Interviewer: A tryptophan near the N terminus stands out in this site, on a MoaD/ThiS family protein from Myxococcia. The binder is a nanobody, numbered sequentially along its chain.

The target sequence: MCWQTWRTILKVKASFFGPIKRPWPEQSRQLEVGEGCTVEQLLSGLGYSPQDMRRVAVVRNGKRASLGTGLEEGDDLRFVLLAGGG

The starting nanobody: QVQLVESGGGSVQAGGSLRLSCAASGRTDEINSMAWFRQAPGKERENVAVINWYSGYTYYAESVKGRFTISRDNAKNTVYLQMNSLKPEDTAVYYCAALDITRIGSIEPSAFDYWGQGTQVTVSS

How do they meet?

Designer: The tryptophan, target W3, lies against binder V50, N52, Y59 and I107. CDR3 makes backbone hydrogen bonds with target Q4 and E32, while its I104 rests on target V33, L42, G45 and L46. All structures and binding effects here are computed predictions, not measurements.

Interviewer: Each mutant builds on the working design, the best so far. What do N52S, S55N and Y57N do in CDR2?

Designer: They give a predicted loss, so the start stays. Binder N55 adds hydrogen bonds to target S44, but the shorter S52 gives up asparagine's bond to the target G45 backbone, which may be the cost.

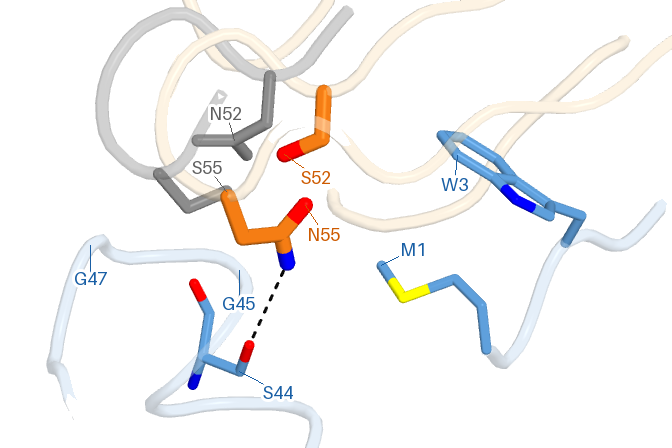
Binder N52S and S55N near target W3, S44 and G45, with old side chains gray, new ones orange and target residues blue. The close-ups each come from a single predicted structure, whose polar contacts are dashed; a bond that most other predictions lack is treated as absent in the text.

Interviewer: And S55N and Y57N with E108D in CDR3?

Designer: A large predicted gain makes this the working design. N55 again bonds to target S44, and N57 hydrogen-bonds to target W3 while still touching M1. Where E108 only grazed the target, the shorter D108 lies against T5 and W6 and bonds to W6's backbone. Keeping N52, adding D108, or both could explain the contrast with the previous mutant.

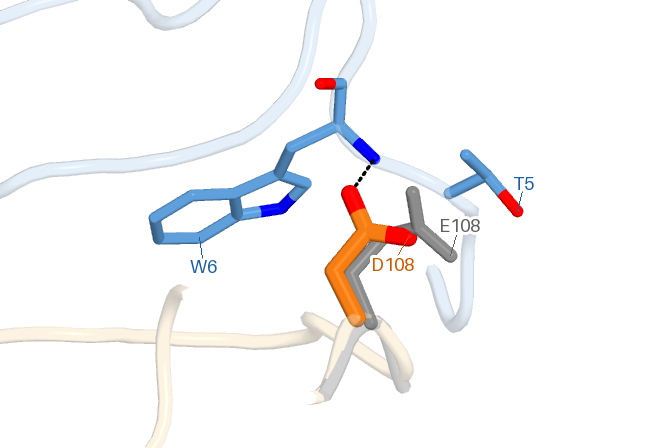
Binder E108D beside target T5 and W6.

Interviewer: What about T58W, R103V and G105F?

Designer: That mutant is far inferior by the score, with no reliable placement on the target. Binder T58 and G105 made backbone bonds to target W3 and Q4, and R103 formed a salt bridge with target E32. Valine cannot supply that charge, but the blame can't be assigned.

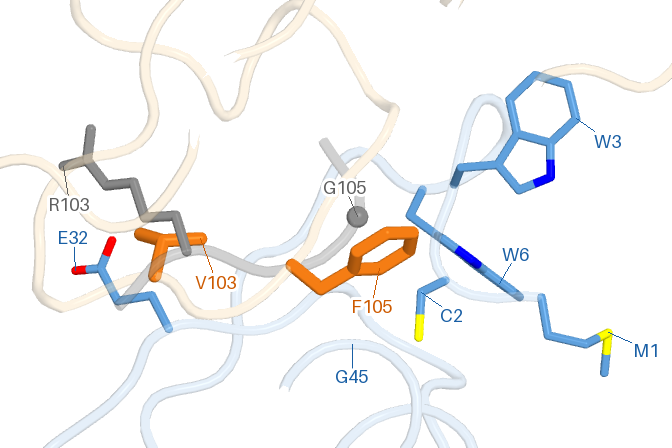
Binder G105F and R103V near target W3, W6 and E32.

Interviewer: Suppose all the mutations fall in CDR3: R103M, G105H and I107G.

Designer: The predicted loss is large, and the binding mode becomes uncertain. Binder I107 covered target W3, Q4 and T5. Glycine removes that hydrophobic surface and may loosen the loop, while M103 drops the charge facing target E32.

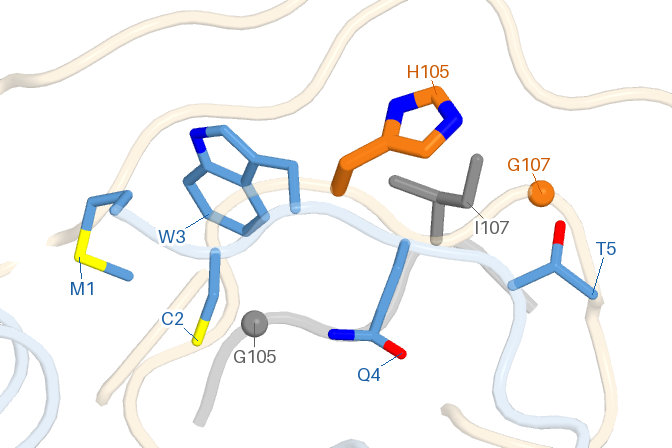
Binder G105H and I107G, overlaid on the earlier pose, near target W3, Q4 and T5.

Interviewer: How do S33R, Y54R and T58K fare?

Designer: Far worse by the score, with no dependable pose. Binder S33 and T58 adjoined target W3, and Y54 lay on target L46 and G47. Three long, positive side chains may be hard to accommodate against these uncharged residues.

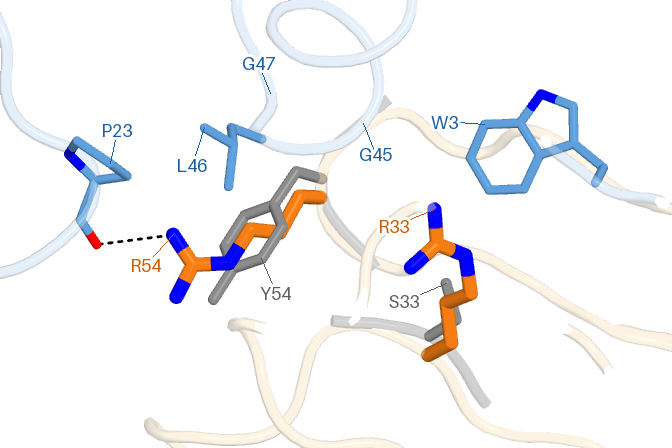
Binder Y54R and S33R near target W3, L46 and G47.

Interviewer: And Y54R with E30S and T102E?

Designer: It brings a large predicted loss. The salt bridge to target R29 passes from binder E30 to E102, which loses threonine's packing on target L31. R54 retains target L46 but not G47, and binder N57 lets go of target M1 and W3. The relocated charge pair apparently cannot make up for this.

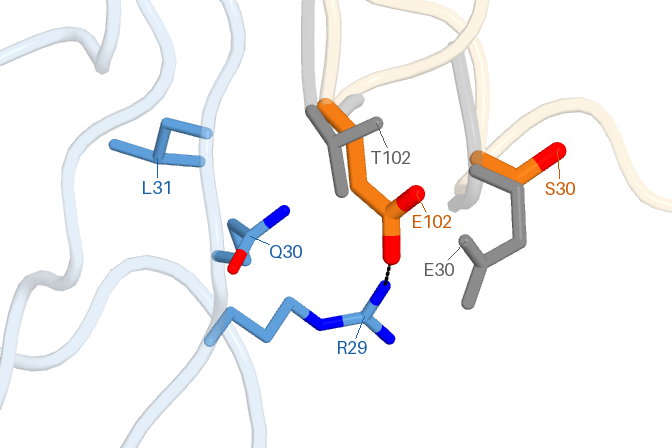
Binder T102E and E30S beside target R29, Q30 and L31.

Interviewer: What follows from N52D, Y54V and I101T?

Designer: A steep predicted loss, without a trustworthy pose. Aspartate lacks the amide with which binder N52 can donate a hydrogen bond to target G45. The smaller V54 and T101 also offer less surface to target L46 and W24, respectively, so several causes are plausible.

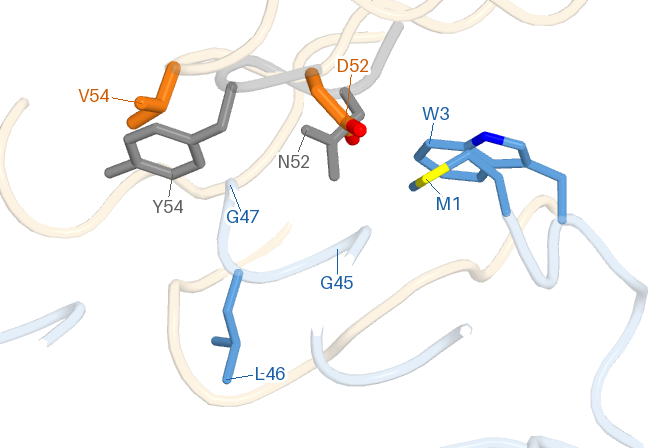
Binder N52D and Y54V near target W3, G45 and L46.

Interviewer: Take Y54M, G105Y and S106D.

Designer: The score is essentially level, and the working design stays. Binder Y105 keeps the backbone bond to target Q4, spreads over C2, W3 and G45, and bonds to S44. M54 and D106 still touch target L46 and W6, respectively. Binder N55 loses a bond to S44 and N57 leaves target M1, perhaps offsetting the additions. So position 105 can hold a large ring.

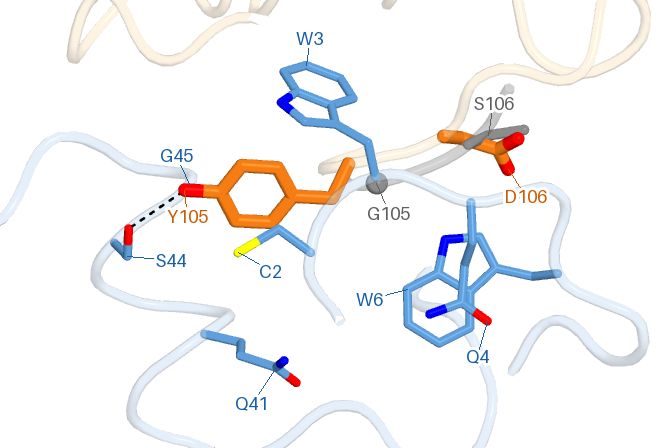
Binder G105Y and S106D near target W3, Q4, W6 and S44.

Interviewer: What of E30W and S33W in CDR1, plus S106A?

Designer: They are much inferior by the score, and the complex is poorly defined. Binder W30 cannot form the salt bridge with target R29, and W33 may crowd target W3 where a serine fitted. A106 removes a hydroxyl beside target W6.

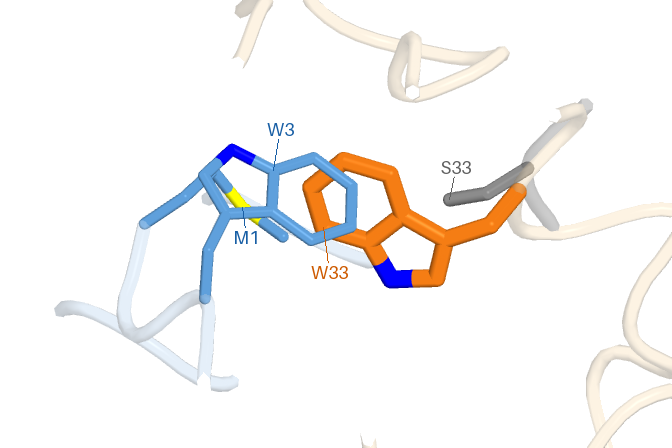
Binder S33W, overlaid on the earlier pose, near target M1 and W3.

Interviewer: And V50L, N55E and I104M?

Designer: The prediction is a large loss, with no settled pose. Binder V50 fitted against target W3, and I104 against target L42 and L46. Both replacements stay hydrophobic, so shape may matter, though E55 also replaces the amide that bonded to target S44.

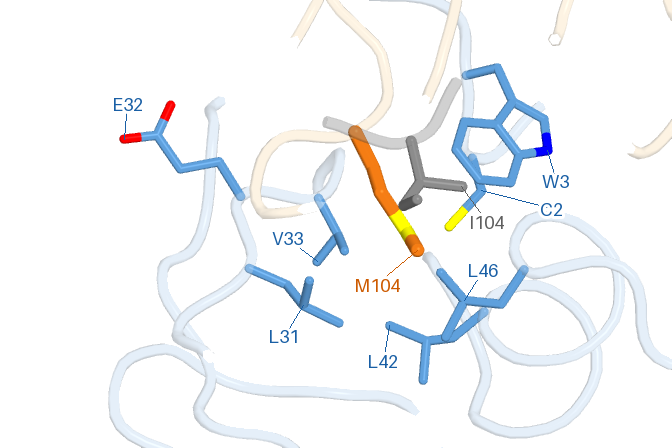
Binder I104M among target V33, L42 and L46.

Interviewer: How about Y54Q, I101G and I107M?

Designer: This mutant is far inferior by the score and cannot be placed confidently. Glycine removes binder I101's packing on target W24, and flexible methionine replaces the branched I107 over target W3. Q54 trades away the ring on target L46, but its share is unclear.

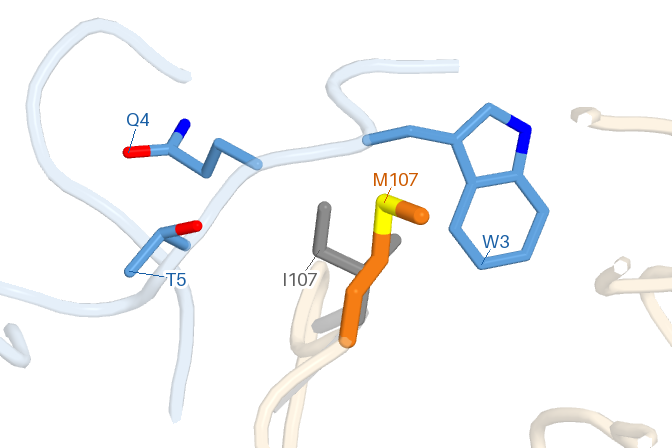
Binder I107M, overlaid on the earlier pose, beside target W3, Q4 and T5.

Interviewer: What happens with T58V, T102I and I104N?

Designer: Another large predicted loss, with an unresolved pose. Binder T102 and I104 both made backbone bonds to target E32. Asparagine at 104 would put a polar amide against target L42 and L46, a likely mismatch, although V58 and I102 may contribute.

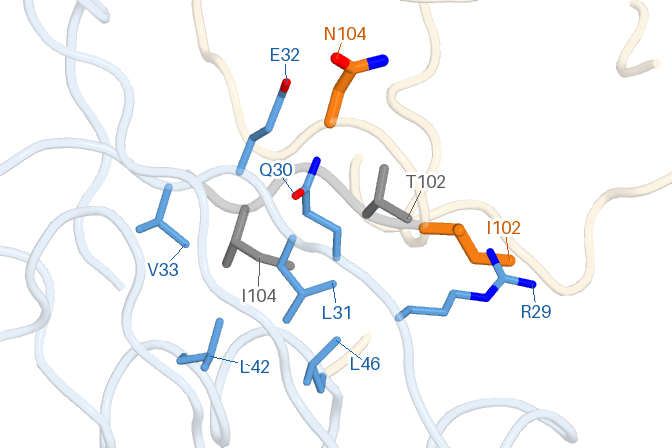
Binder I104N and T102I, overlaid on the earlier pose, near target L31, E32, L42 and L46.

Interviewer: And I104N alongside I51N and G105A?

Designer: By the score it is also far inferior, again without a credible pose. Binder I51 only brushed target W3, and position 105 has accepted tyrosine. Suspicion therefore falls on N104 facing the target's leucines, though it is never tested alone.

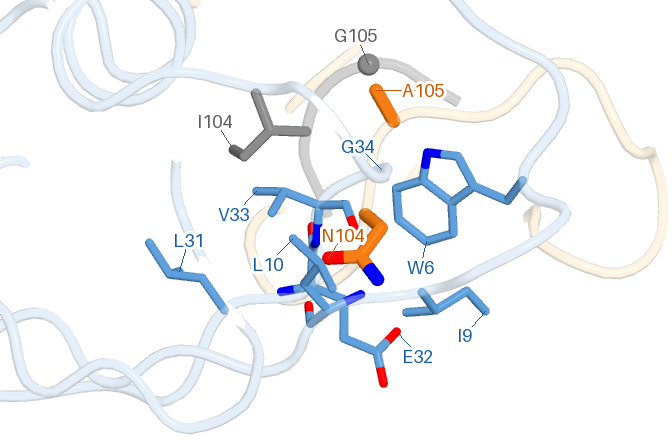
Binder I104N and G105A, overlaid on the earlier pose, near target L31, E32 and V33.

Interviewer: Where do N57D, T58V and I107L land?

Designer: There is little predicted change, so they are not kept. Binder L107 preserves the packing on target W3 and Q4 and the backbone bond to Q4, suggesting that another branched hydrophobe can serve. D57 exchanges its bond to target W3 for one to the M1 backbone, and V58 loses threonine's backbone bond to W3.

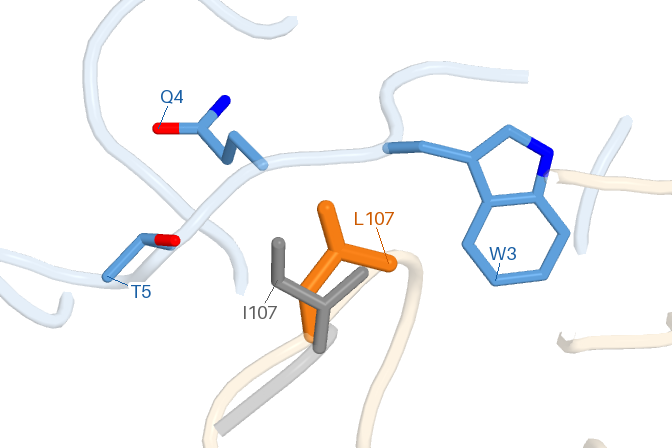
Binder I107L beside target W3, Q4 and T5.

Interviewer: What if N57D comes with I107S and D108S?

Designer: Then the predicted loss is large. Binder S107 scarcely reaches the target, losing both the W3 packing and the Q4 backbone bond. S108 still bonds to target W6 but no longer packs on it or T5. Since D57 was tolerated before, the two serines are the likelier cause.

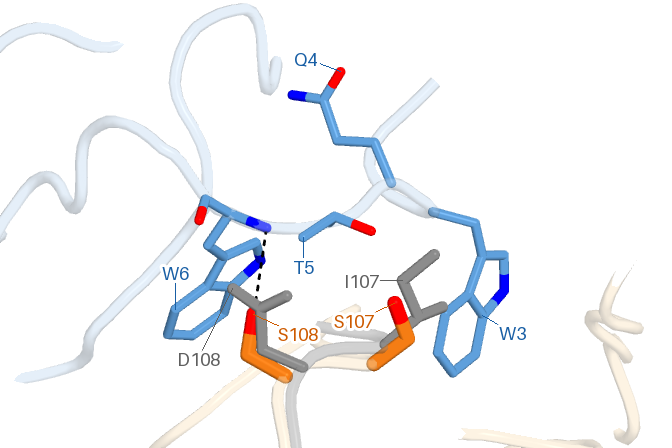
Binder I107S and D108S along target W3, Q4, T5 and W6.

Interviewer: What do I51F, Y54Q and R103K give?

Designer: A predicted gain, and they enter the working design. Binder F51 has no stable target contact, and Q54 retains target L46 but not G47. K103 lies against target W6 and E32 without arginine's salt bridge. Binder I104 picks up packing on target G45 as N52 loses it. These contacts don't explain the gain.

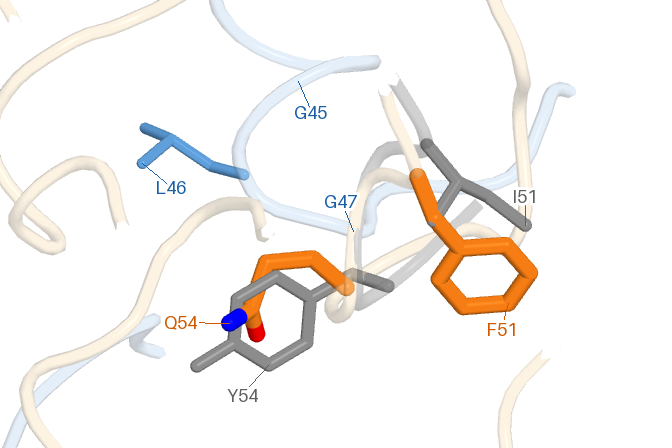
Binder Y54Q and I51F near target G45, L46 and G47.

Interviewer: From there, N57R, I107F and A111V?

Designer: They produce a large predicted loss. Binder F107 still covers target W3, but it and G105 both lose their backbone bonds to target Q4. V111 shifts from target W6 to I9, and R57 loses the bond to W3. The added bulk may push the loop out of register.

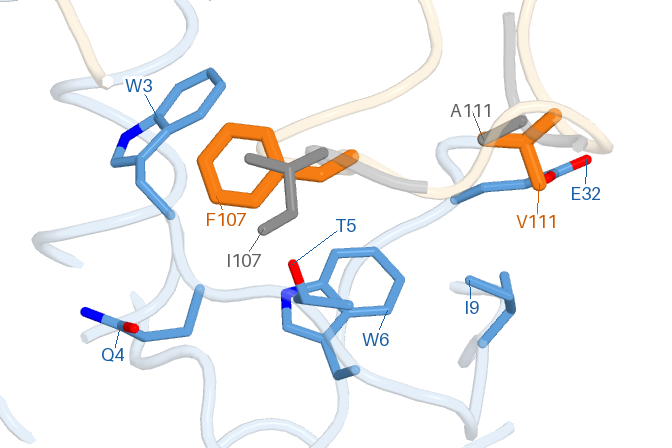
Binder I107F and A111V near target W3, Q4, W6 and I9.

Interviewer: And N52Q, G105N and D108I?

Designer: The mutant is far inferior by the score. Binder Q52 keeps the bond to target G45 but leaves W3, N105 adds a bond to target C2, and I108 touches target Q4 and T5. Meanwhile binder N57 loses its bond to W3, and K103 and S106 leave target W6. Weaker contact with both tryptophans may outweigh the additions.

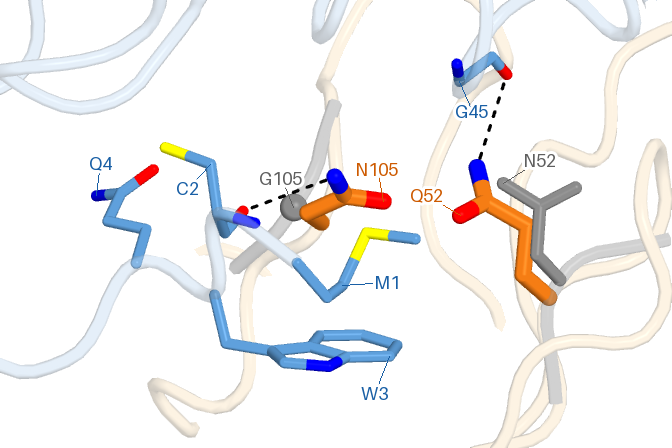
Binder G105N and N52Q near target C2, W3, Q4 and G45.

Interviewer: Which design comes out best overall?

Designer: The one carrying I51F, Y54Q, S55N, Y57N, R103K and E108D. It is far superior to the start by the score, with a confidently predicted interface.

Its sequence: QVQLVESGGGSVQAGGSLRLSCAASGRTDEINSMAWFRQAPGKERENVAVFNWQNGNTYYAESVKGRFTISRDNAKNTVYLQMNSLKPEDTAVYYCAALDITKIGSIDPSAFDYWGQGTQVTVSS

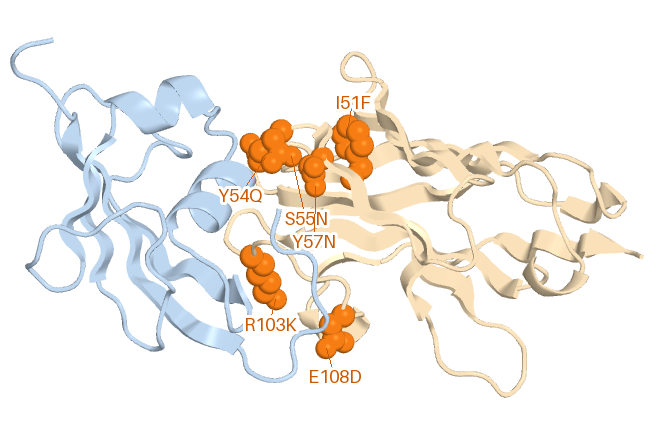
The final complex, with the target pale blue, the binder pale orange and side chains that differ from the start as orange spheres.

Interviewer: What does this target want from a binder?

Designer: The predictions favor CDR3 backbone bonds to target E32, from binder 102 and 104, and to target Q4, from 105 and 107. They favor branched hydrophobes: isoleucine at 104 against target L46, and isoleucine or leucine at 107 on target W3, with binder V50 and Y59 alongside.

Around that core they favor asparagines at binder 52, 55 and 57, bonding to target G45, S44 and W3, and aspartate at 108 by target T5. Binder E30 pairs with target R29, I101 meets target W24, and K103, S106 and A111 meet target W6. Positions 54 and 105 allow some variety.

They disfavor polar side chains at 104, tiny or aromatic ones at 107, bulk at 33, and new contacts that displace those on the target's tryptophans. Because the mutations come in groups, each preference is an inference.